The target is the META domain-containing protein from Shewanella sairae.

Target sequence: MKKLMLASTILLLSGCQSLSSENLETAIIGDWQIESVMGTPVVDSPASLKFDVDGRVAGNNSCNNFFGQYGVEGNDIKLTAKGSTRMMCPESLMRQANSIDRAIPLIALGETNMGQLELLDVTGKTVFVLNKL

Starting binder sequence: SEEEEKLEKYKKLYEELIDKIENEELKEEILENYELLLKYADNSAFIFEAIYEQTKEYFESKEQ

Folding the sequences together gives this model.
């Protein structure tokens, strides 16, 4: 017998309902509203991230706009800021903006699910929750 | 190209926005931000569009 065990017995694949592991690289493209940062709800602001197909990212941190580049490899993602506007906002928006700015470099992983994007740090702790616009 | 047309559209919109600002401090603030885009945004239509739309909203909030 040529013991090729019918690799077909590996039909076990059908036992895993593939939650279509949507490719993060494709699924992340578009505009996302920031719902929370480090577990704190984002309020009273247009805070957002926008991902382009060319590896460019633009965003609003509640006060200032920033732009830069991002890369995706599997579920790994990294954002690199290149520049930011320098506008003045009320203190509450400036504090929220600082929270968002400090969180951006922590992003290491991403997951999408039904119009929600979760960006996580290297330990898997939630950094941002975003909703598709 | 579409990308170049979009870039020129948003550069023009940005410059028109700056030109109509009467408050000199606000005008200088927004002009400085525009100069950062020209220098660092690699002429990306995507970036110019995204930042213009937010800058317009910021300006309108200051004018209200």
């Amino acid at each position: 017998m040529k013991k090729l065990m019918l690799a077909s017995t590996i039909l076990l694949l059908s036992g895993c309902q593939s939650l279509s592991s949507e490719n993060l690289e494709t699924a992340i493209i578009g505009d996302w509203q920031i719902e929370s940062v480090m577990g704190t709800p984002v309020v009273d602001s247009p805070a957002s991230l926008k991902f382009d197909v060319d590896g460019r990212v633009a965003g609003n941190n509640s006060c200032n706009n920033f732009f830069g580049q991002y890369g995706v490899e599997g579920n790994d993602i990294k954002l690199t800021a290149k520049g930011s506007t320098r506008m003045m906002c009320p203190e509450s928006l400036m504090r929220q903006a600082n929270s968002i700015d400090r969180a951006i470099p922590l992003i290491a992983l991403g997951e999408t699910n039904m119009g929600q994007l979760e960006l996580l740090d290297v330990t898997g702790k939630t950094v941002f929750v975003l909703n598709k616009l | 190209s579409e990308e170049e047309e979009k870039l020129e559209k948003y550069k023009k919109l940005y410059e028109e926005l700056i030109d109509k600002i009467e408050n000199e401090e606000l005008k200088e603030e927004i002009l400085e931000n525009y100069e950062l885009l020209l220098k660092y945004a690699d002429n990306s239509a995507f970036i110019f569009e995204a930042i213009y739309e937010q800058t317009k909203e910021y300006f309108e909030s200051k004018e209200q």

Every structure and outcome here reflects a computed view of the interface, not a laboratory result.

I need a binder at least as good as the parent sequence, the best design so far. Does the A50V variant clear that bar?

Prediction: Yes, it roughly matches it. On binder helix 3, alanine only grazes target K50 and A58, while the larger valine rests against both. Elsewhere, binder L36 gains contact with target R86, but binder Y58 loses its hydrogen bond to the backbone of target M88. These changes may offset each other, and the parent sequence stays.

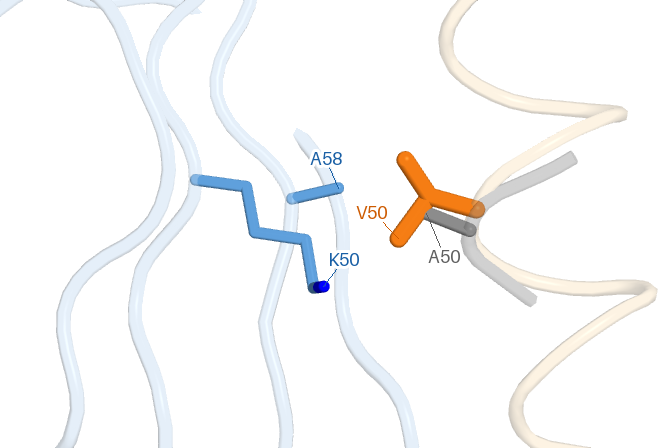
A50V beside target K50 and A58, with the old side chain in gray, the new one in orange and target residues in blue. Dashes in these pictures mark polar contacts in a single prediction; some don't hold up in repeat predictions, and the text doesn't count them.

Is the N33D/I47L/A50Q/Y58K variant expected to keep, gain or lose binding to the target?

Prediction: Likely to lose binding. The variant has no reliable modelled placement. In the parent sequence, binder N33 and Y58 hydrogen-bond to the backbone of the target's R86–M88 stretch, and binder I47 lies against target R56 and F67. New charges and altered shapes could disturb both areas, but no single swap can be blamed. None is kept.

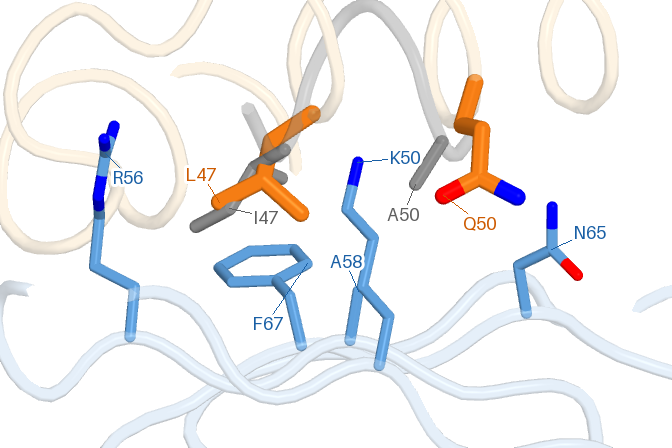
I47L and A50Q with target K50, R56, A58, N65 and F67.

Is the E29Q/A50V/E57K variant predicted to bind the target more strongly?

Prediction: Yes, it appears to bind more strongly. On helix 2, binder E29 touches target M87 and hydrogen-bonds to the backbone of M88. Q29 keeps the M87 contact, leans on target R86 and bonds to that residue's backbone instead. A neutral amide can both donate and accept hydrogen bonds, which may suit this exposed loop. Binder V50 again meets target K50 and A58, while position 57 has no lasting contact before or after. Since A50V alone changes little, the gain probably involves the other swaps. All three enter the parent sequence.

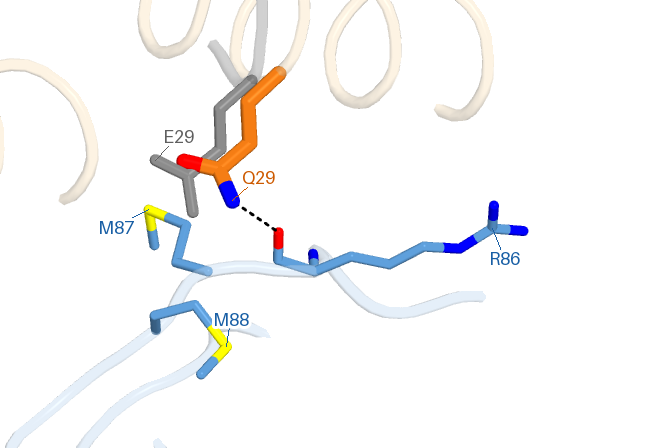
E29Q with target R86, M87 and M88.

Does A41Y/Y58F impair this binder's predicted binding?

Prediction: Yes, severely, and no convincing complex forms. Binder A41 sits in the loop between helices 2 and 3, against target F67, where a tyrosine may not fit. Binder Y58 touches target M87 and bonds to the M88 backbone, and phenylalanine lacks its hydroxyl. Either swap could be responsible, and both are dropped.

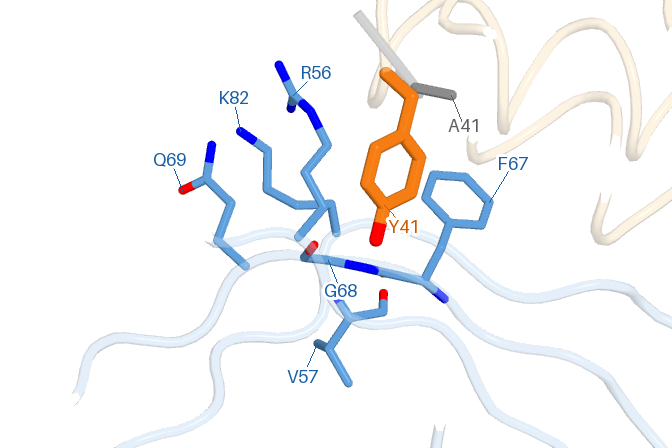
A41Y laid onto the parent sequence's pose, near target R56, F67 and Q69.

Does the A41V/F46L variant at least equal the parent sequence?

Prediction: No, it falls far short, with no dependable pose. Binder F46, at the start of helix 3, spreads across target K50, D52, R56, V57 and A58. Leucine offers less flat surface for that strand patch, while valine adds bulk at binder position 41, beside target F67. Their effects cannot be separated, and neither is retained.

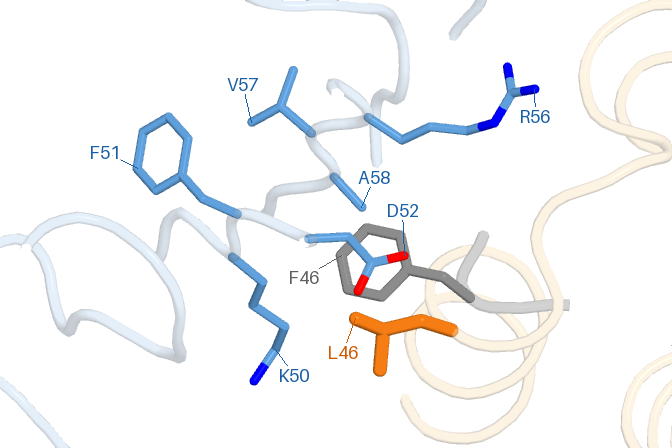
F46L laid onto the parent sequence's pose, among target K50, D52, R56, V57 and A58.

Should we expect the D42T variant to keep, gain or lose binding?

Prediction: Likely to lose a great deal. Binder D42, in the loop before helix 3, forms a salt bridge with target R56. Threonine cannot supply the negative charge, and the variant finds no trustworthy position on the target. This lone swap suggests that the aspartate matters at this stage, through its charge or by shaping the loop. D42 stays.

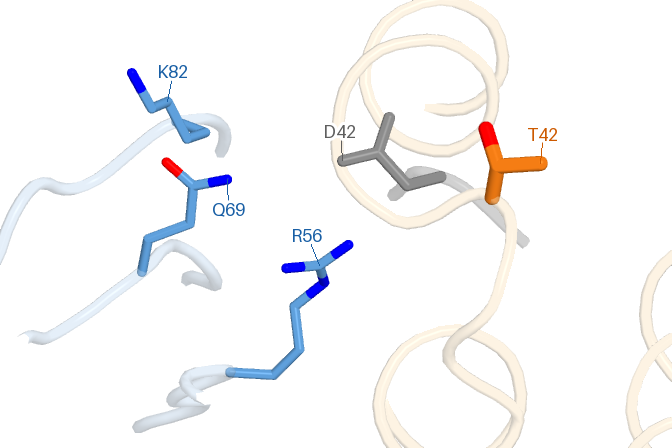
D42T with target R56, Q69 and K82.

Is the L37R/D42W/I47R/Y58L variant predicted to bind more tightly?

Prediction: No, it appears to bind far more weakly, and its placement is uncertain. Binder L37 and I47, both nonpolar neighbors of target F67, become charged, with the new R47 close to the like-charged target R56. The binder also gives up the D42 carboxylate and the Y58 hydroxyl. Losing D42 is already costly alone, so the other swaps cannot be judged individually. The parent sequence is unchanged.

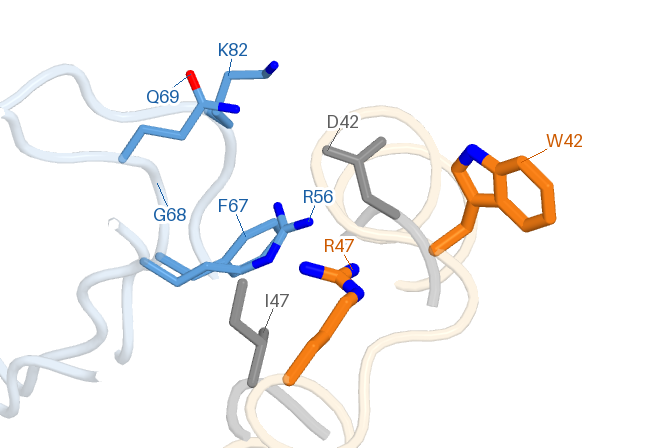
I47R and D42W laid onto the parent sequence's pose, near target R56, F67 and K82.

Is Q29F/Q54R/Y58F expected to impair binding?

Prediction: Yes, heavily, leaving no credible bound arrangement. Phenylalanines at binder positions 29 and 58 cannot make side-chain hydrogen bonds to the target's R86–M88 backbone. At binder position 54, a long, charged arginine replaces the glutamine resting on target N65. Lost polar contacts and crowding are both plausible causes, and the swaps are discarded.

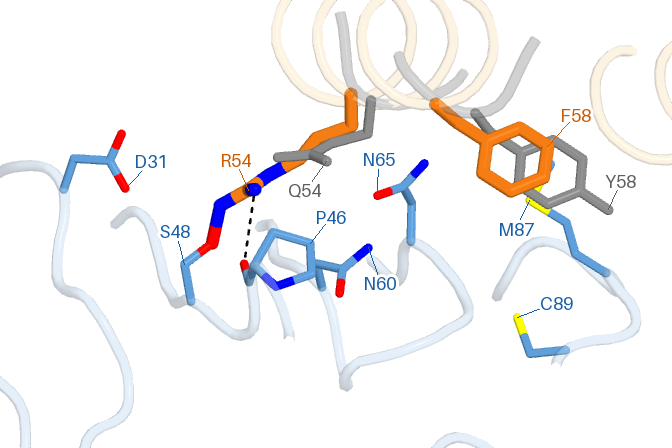
Q54R and Y58F with target S48, N60, N65 and M87.

I need at least to match the parent sequence. Does the T55L variant manage that?

Prediction: No, it falls short. Binder T55, on helix 3, only brushes target N65. Leucine brushes N65 and M87 without settling against either. These faint contacts do not explain the decline, though a small polar side chain may be a better neighbor for an asparagine. T55 remains.

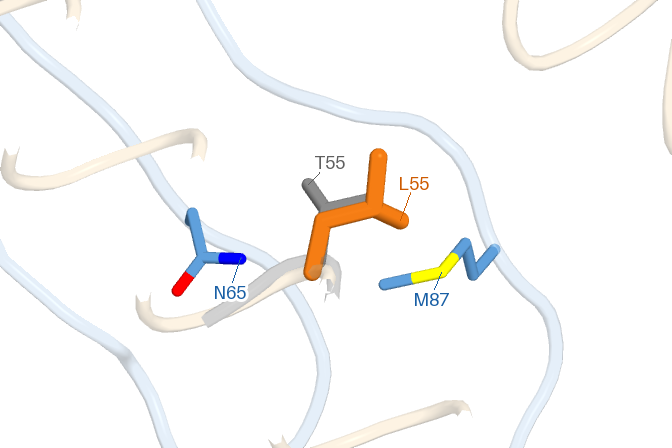
T55L with target N65 and M87.

Is the Y40E variant likely to keep, gain or lose binding?

Prediction: Likely to gain binding. Both tyrosine and glutamate at this helix 2 position lie against target F67. With the slimmer side chain, binder L36 reaches target F67, G83 and S84, although binder I51 loses contact with F67. Helix 2 may be settling more favorably, and the added negative charge may suit the nearby target K82, though no salt bridge appears. Y40E joins the parent sequence.

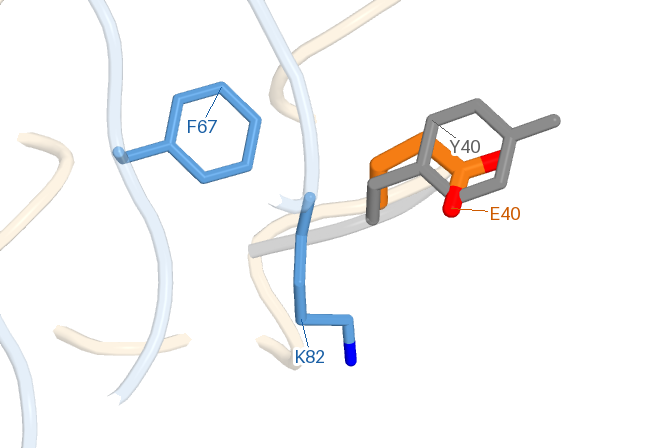
Y40E with target F67 and K82.

Is the I30F/I51F variant predicted to bind the target more strongly?

Prediction: Yes, it appears to. On helix 2, binder F30 presses on target M87, which isoleucine hardly reaches. On helix 3, binder F51 extends the old contact with target N65 to F66, F67 and T85. Both rings plausibly fill space left open by isoleucine, though their shares of the gain are unknown. Binder E49 also gains a salt bridge to target K50, while binder N33 loses its bond to the target R86 backbone and binder L37 leaves target F67. Both swaps carry forward.

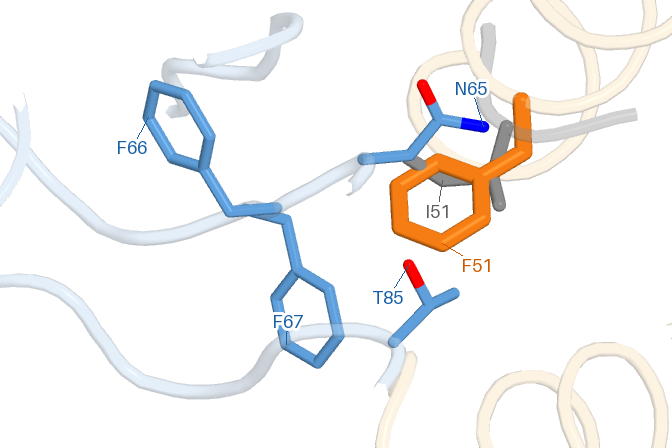
I51F with target N65, F66, F67 and T85.

Does N23D/L36F/L38K/S61L weaken the modelled binding?

Prediction: No, it improves binding. Binder L36 touches target S84 and T85, whereas F36 also covers F67 and G83. Near the end of helix 3, binder L61 reaches target S45 and P46, where serine has no lasting contact. Binder K57 now meets P46 too, and binder Q29 bonds to the target M88 backbone, although binder S44 and Q54 slip off target R56 and N65, respectively. Binder positions 23 and 38 make no steady contact either way. Wider nonpolar coverage is a plausible explanation, but no swap is isolated. All four are adopted.

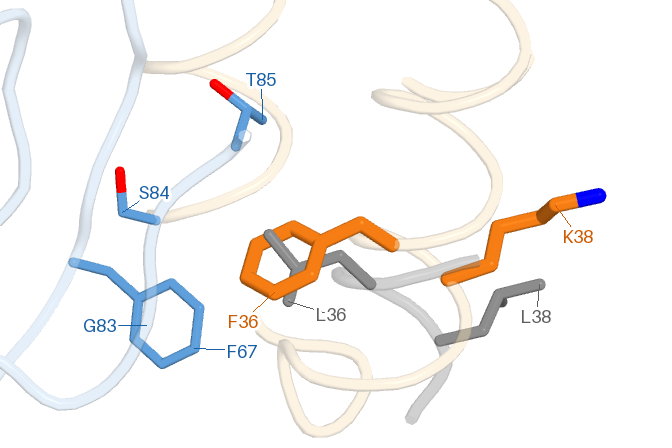
L36F and L38K with target F67, G83, S84 and T85.

Is the F51T variant at least as good as the parent sequence?

Prediction: No, it falls far below it. Threonine at binder position 51 keeps only the contact with target N65, giving up F66, F67 and T85. Binder L37 and A41 pick up target F67, but binder E40 loses it, and the salt bridge from binder D42 to target R56 breaks. The large ring seems to hold the center of the interface in place, so it stays.

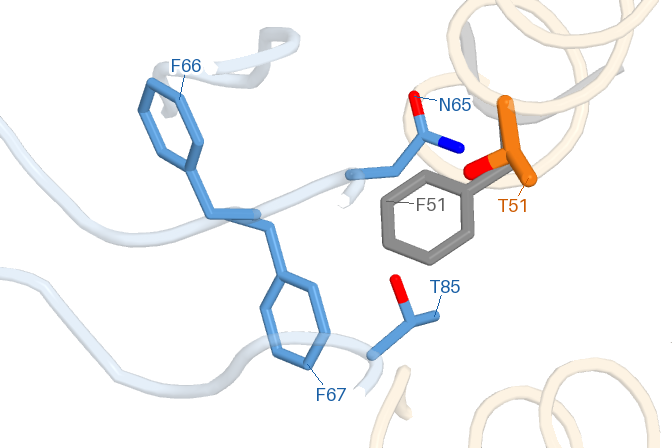
F51T with target N65, F66, F67 and T85.

Would the Q54N variant be expected to keep, gain or lose binding?

Prediction: Likely to gain binding. Binder Q54, on helix 3, hydrogen-bonds to target S48 and rests on N60. Asparagine preserves both contacts and adds a hydrogen bond to target N65. Being one carbon shorter, it probably places the same amide better within this polar cluster. Q54N passes into the parent sequence.

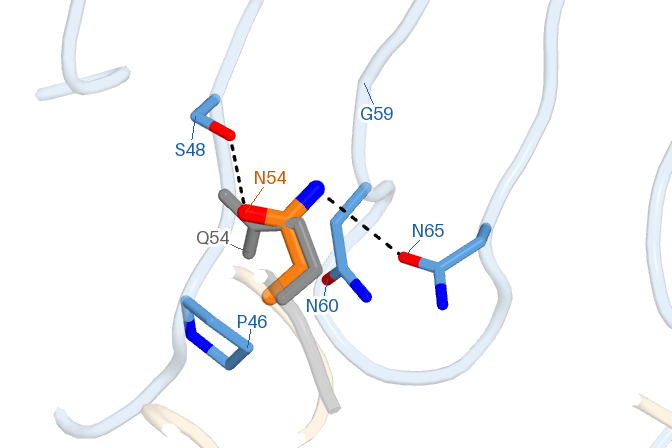
Q54N with target S48, N60 and N65.

Is the V50A/F51M variant predicted to bind more strongly?

Prediction: No, it appears to bind more weakly. Alanine at binder position 50 still touches target K50 but loses A58. Methionine at binder position 51 reaches only target N65, as threonine does, suggesting that a flexible nonpolar chain cannot replace the ring. Binder E49 also loses its salt bridge to target K50. The earlier results point toward F51M as the costlier swap, without isolating it. Neither is kept.

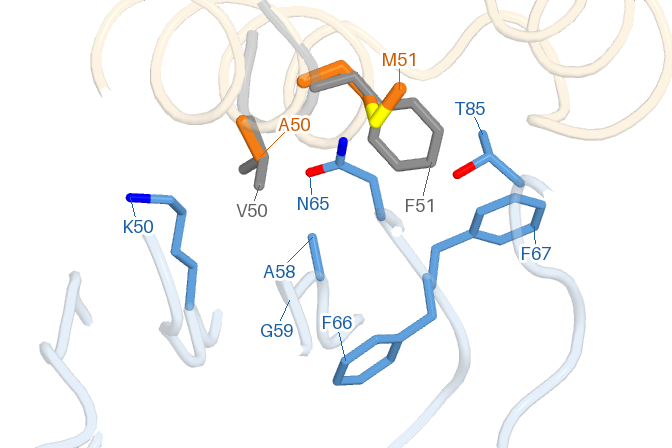
F51M and V50A with target K50, A58, N65, F66, F67 and T85.

Is E40L predicted to impair binding?

Prediction: Yes, greatly. Leucine still lies against target F67, but binder F36 loses target F67, G83 and T85. New hydrogen bonds, from binder N33 to the target R86 backbone and from the binder F51 backbone to target N65, apparently do not compensate. Glutamate outranks both tyrosine and leucine here, perhaps because its charge or shape lets binder residue 36 sit well. E40 is retained.

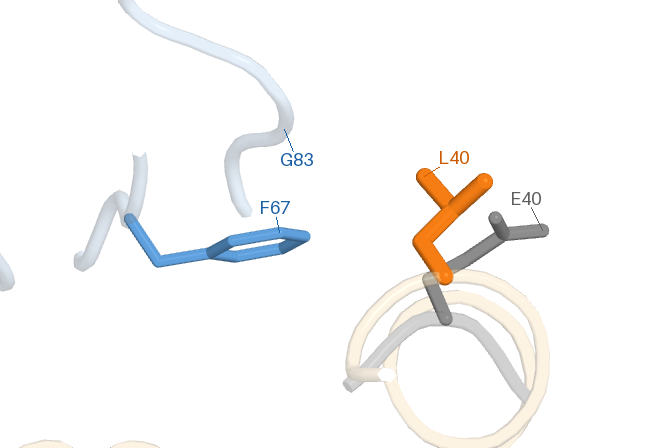
E40L with target F67 and G83.

The best design overall is the Q54N variant, which carries N23D/E29Q/I30F/L36F/L38K/Y40E/A50V/I51F/Q54N/E57K/S61L relative to the start. It is predicted to bind far better than the starting binder, with a confidently modelled interface.

Final binder sequence: SEEEEKLEKYKKLYEELIDKIEDEELKEQFLENYEFLKKEADNSAFIFEVFYENTKKYFELKEQ

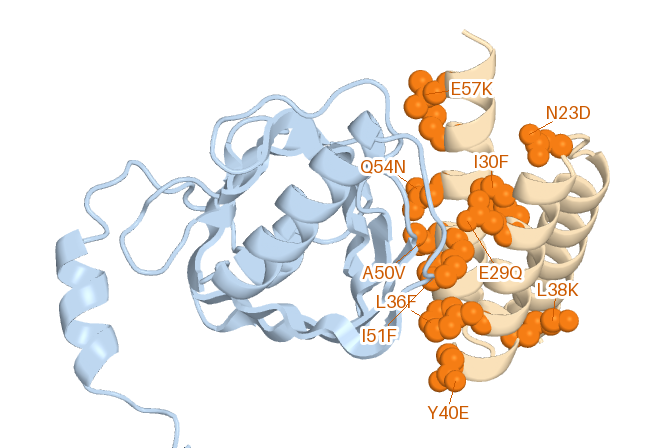
The final complex, with the target in pale blue, the binder in pale orange and side chains that differ from the start as orange spheres.

The predictions favor a binder that covers target F67 and the neighboring G83–T85 stretch with aromatic rings, at binder positions 51 and 36. The evidence is strongest for F51. Binder F46 and V50 cover the strands around target K50 and A58, binder F30 and Y58 meet target M87, and binder L61 reaches target P46. Most of these choices are supported only in combination.

Around that core, the predictions favor well-placed polar groups on the binder: a short amide at 54 for target S48 and N65, threonine at 55, glutamine at 29 for the target loop backbone, and glutamate at 40. Binder E49 pairs with target K50. Aspartate at binder position 42 is also worth keeping, although its bridge to target R56 is not among the final design's steady contacts.

The predictions disfavor shrinking the ring at binder position 51, replacing D42, and putting leucine at 40 or 55. Every variant that enlarges A41 or replaces Y58 also fares worse, though always alongside other swaps. Added nonpolar bulk appears to pay only where it fills open space without displacing its neighbors.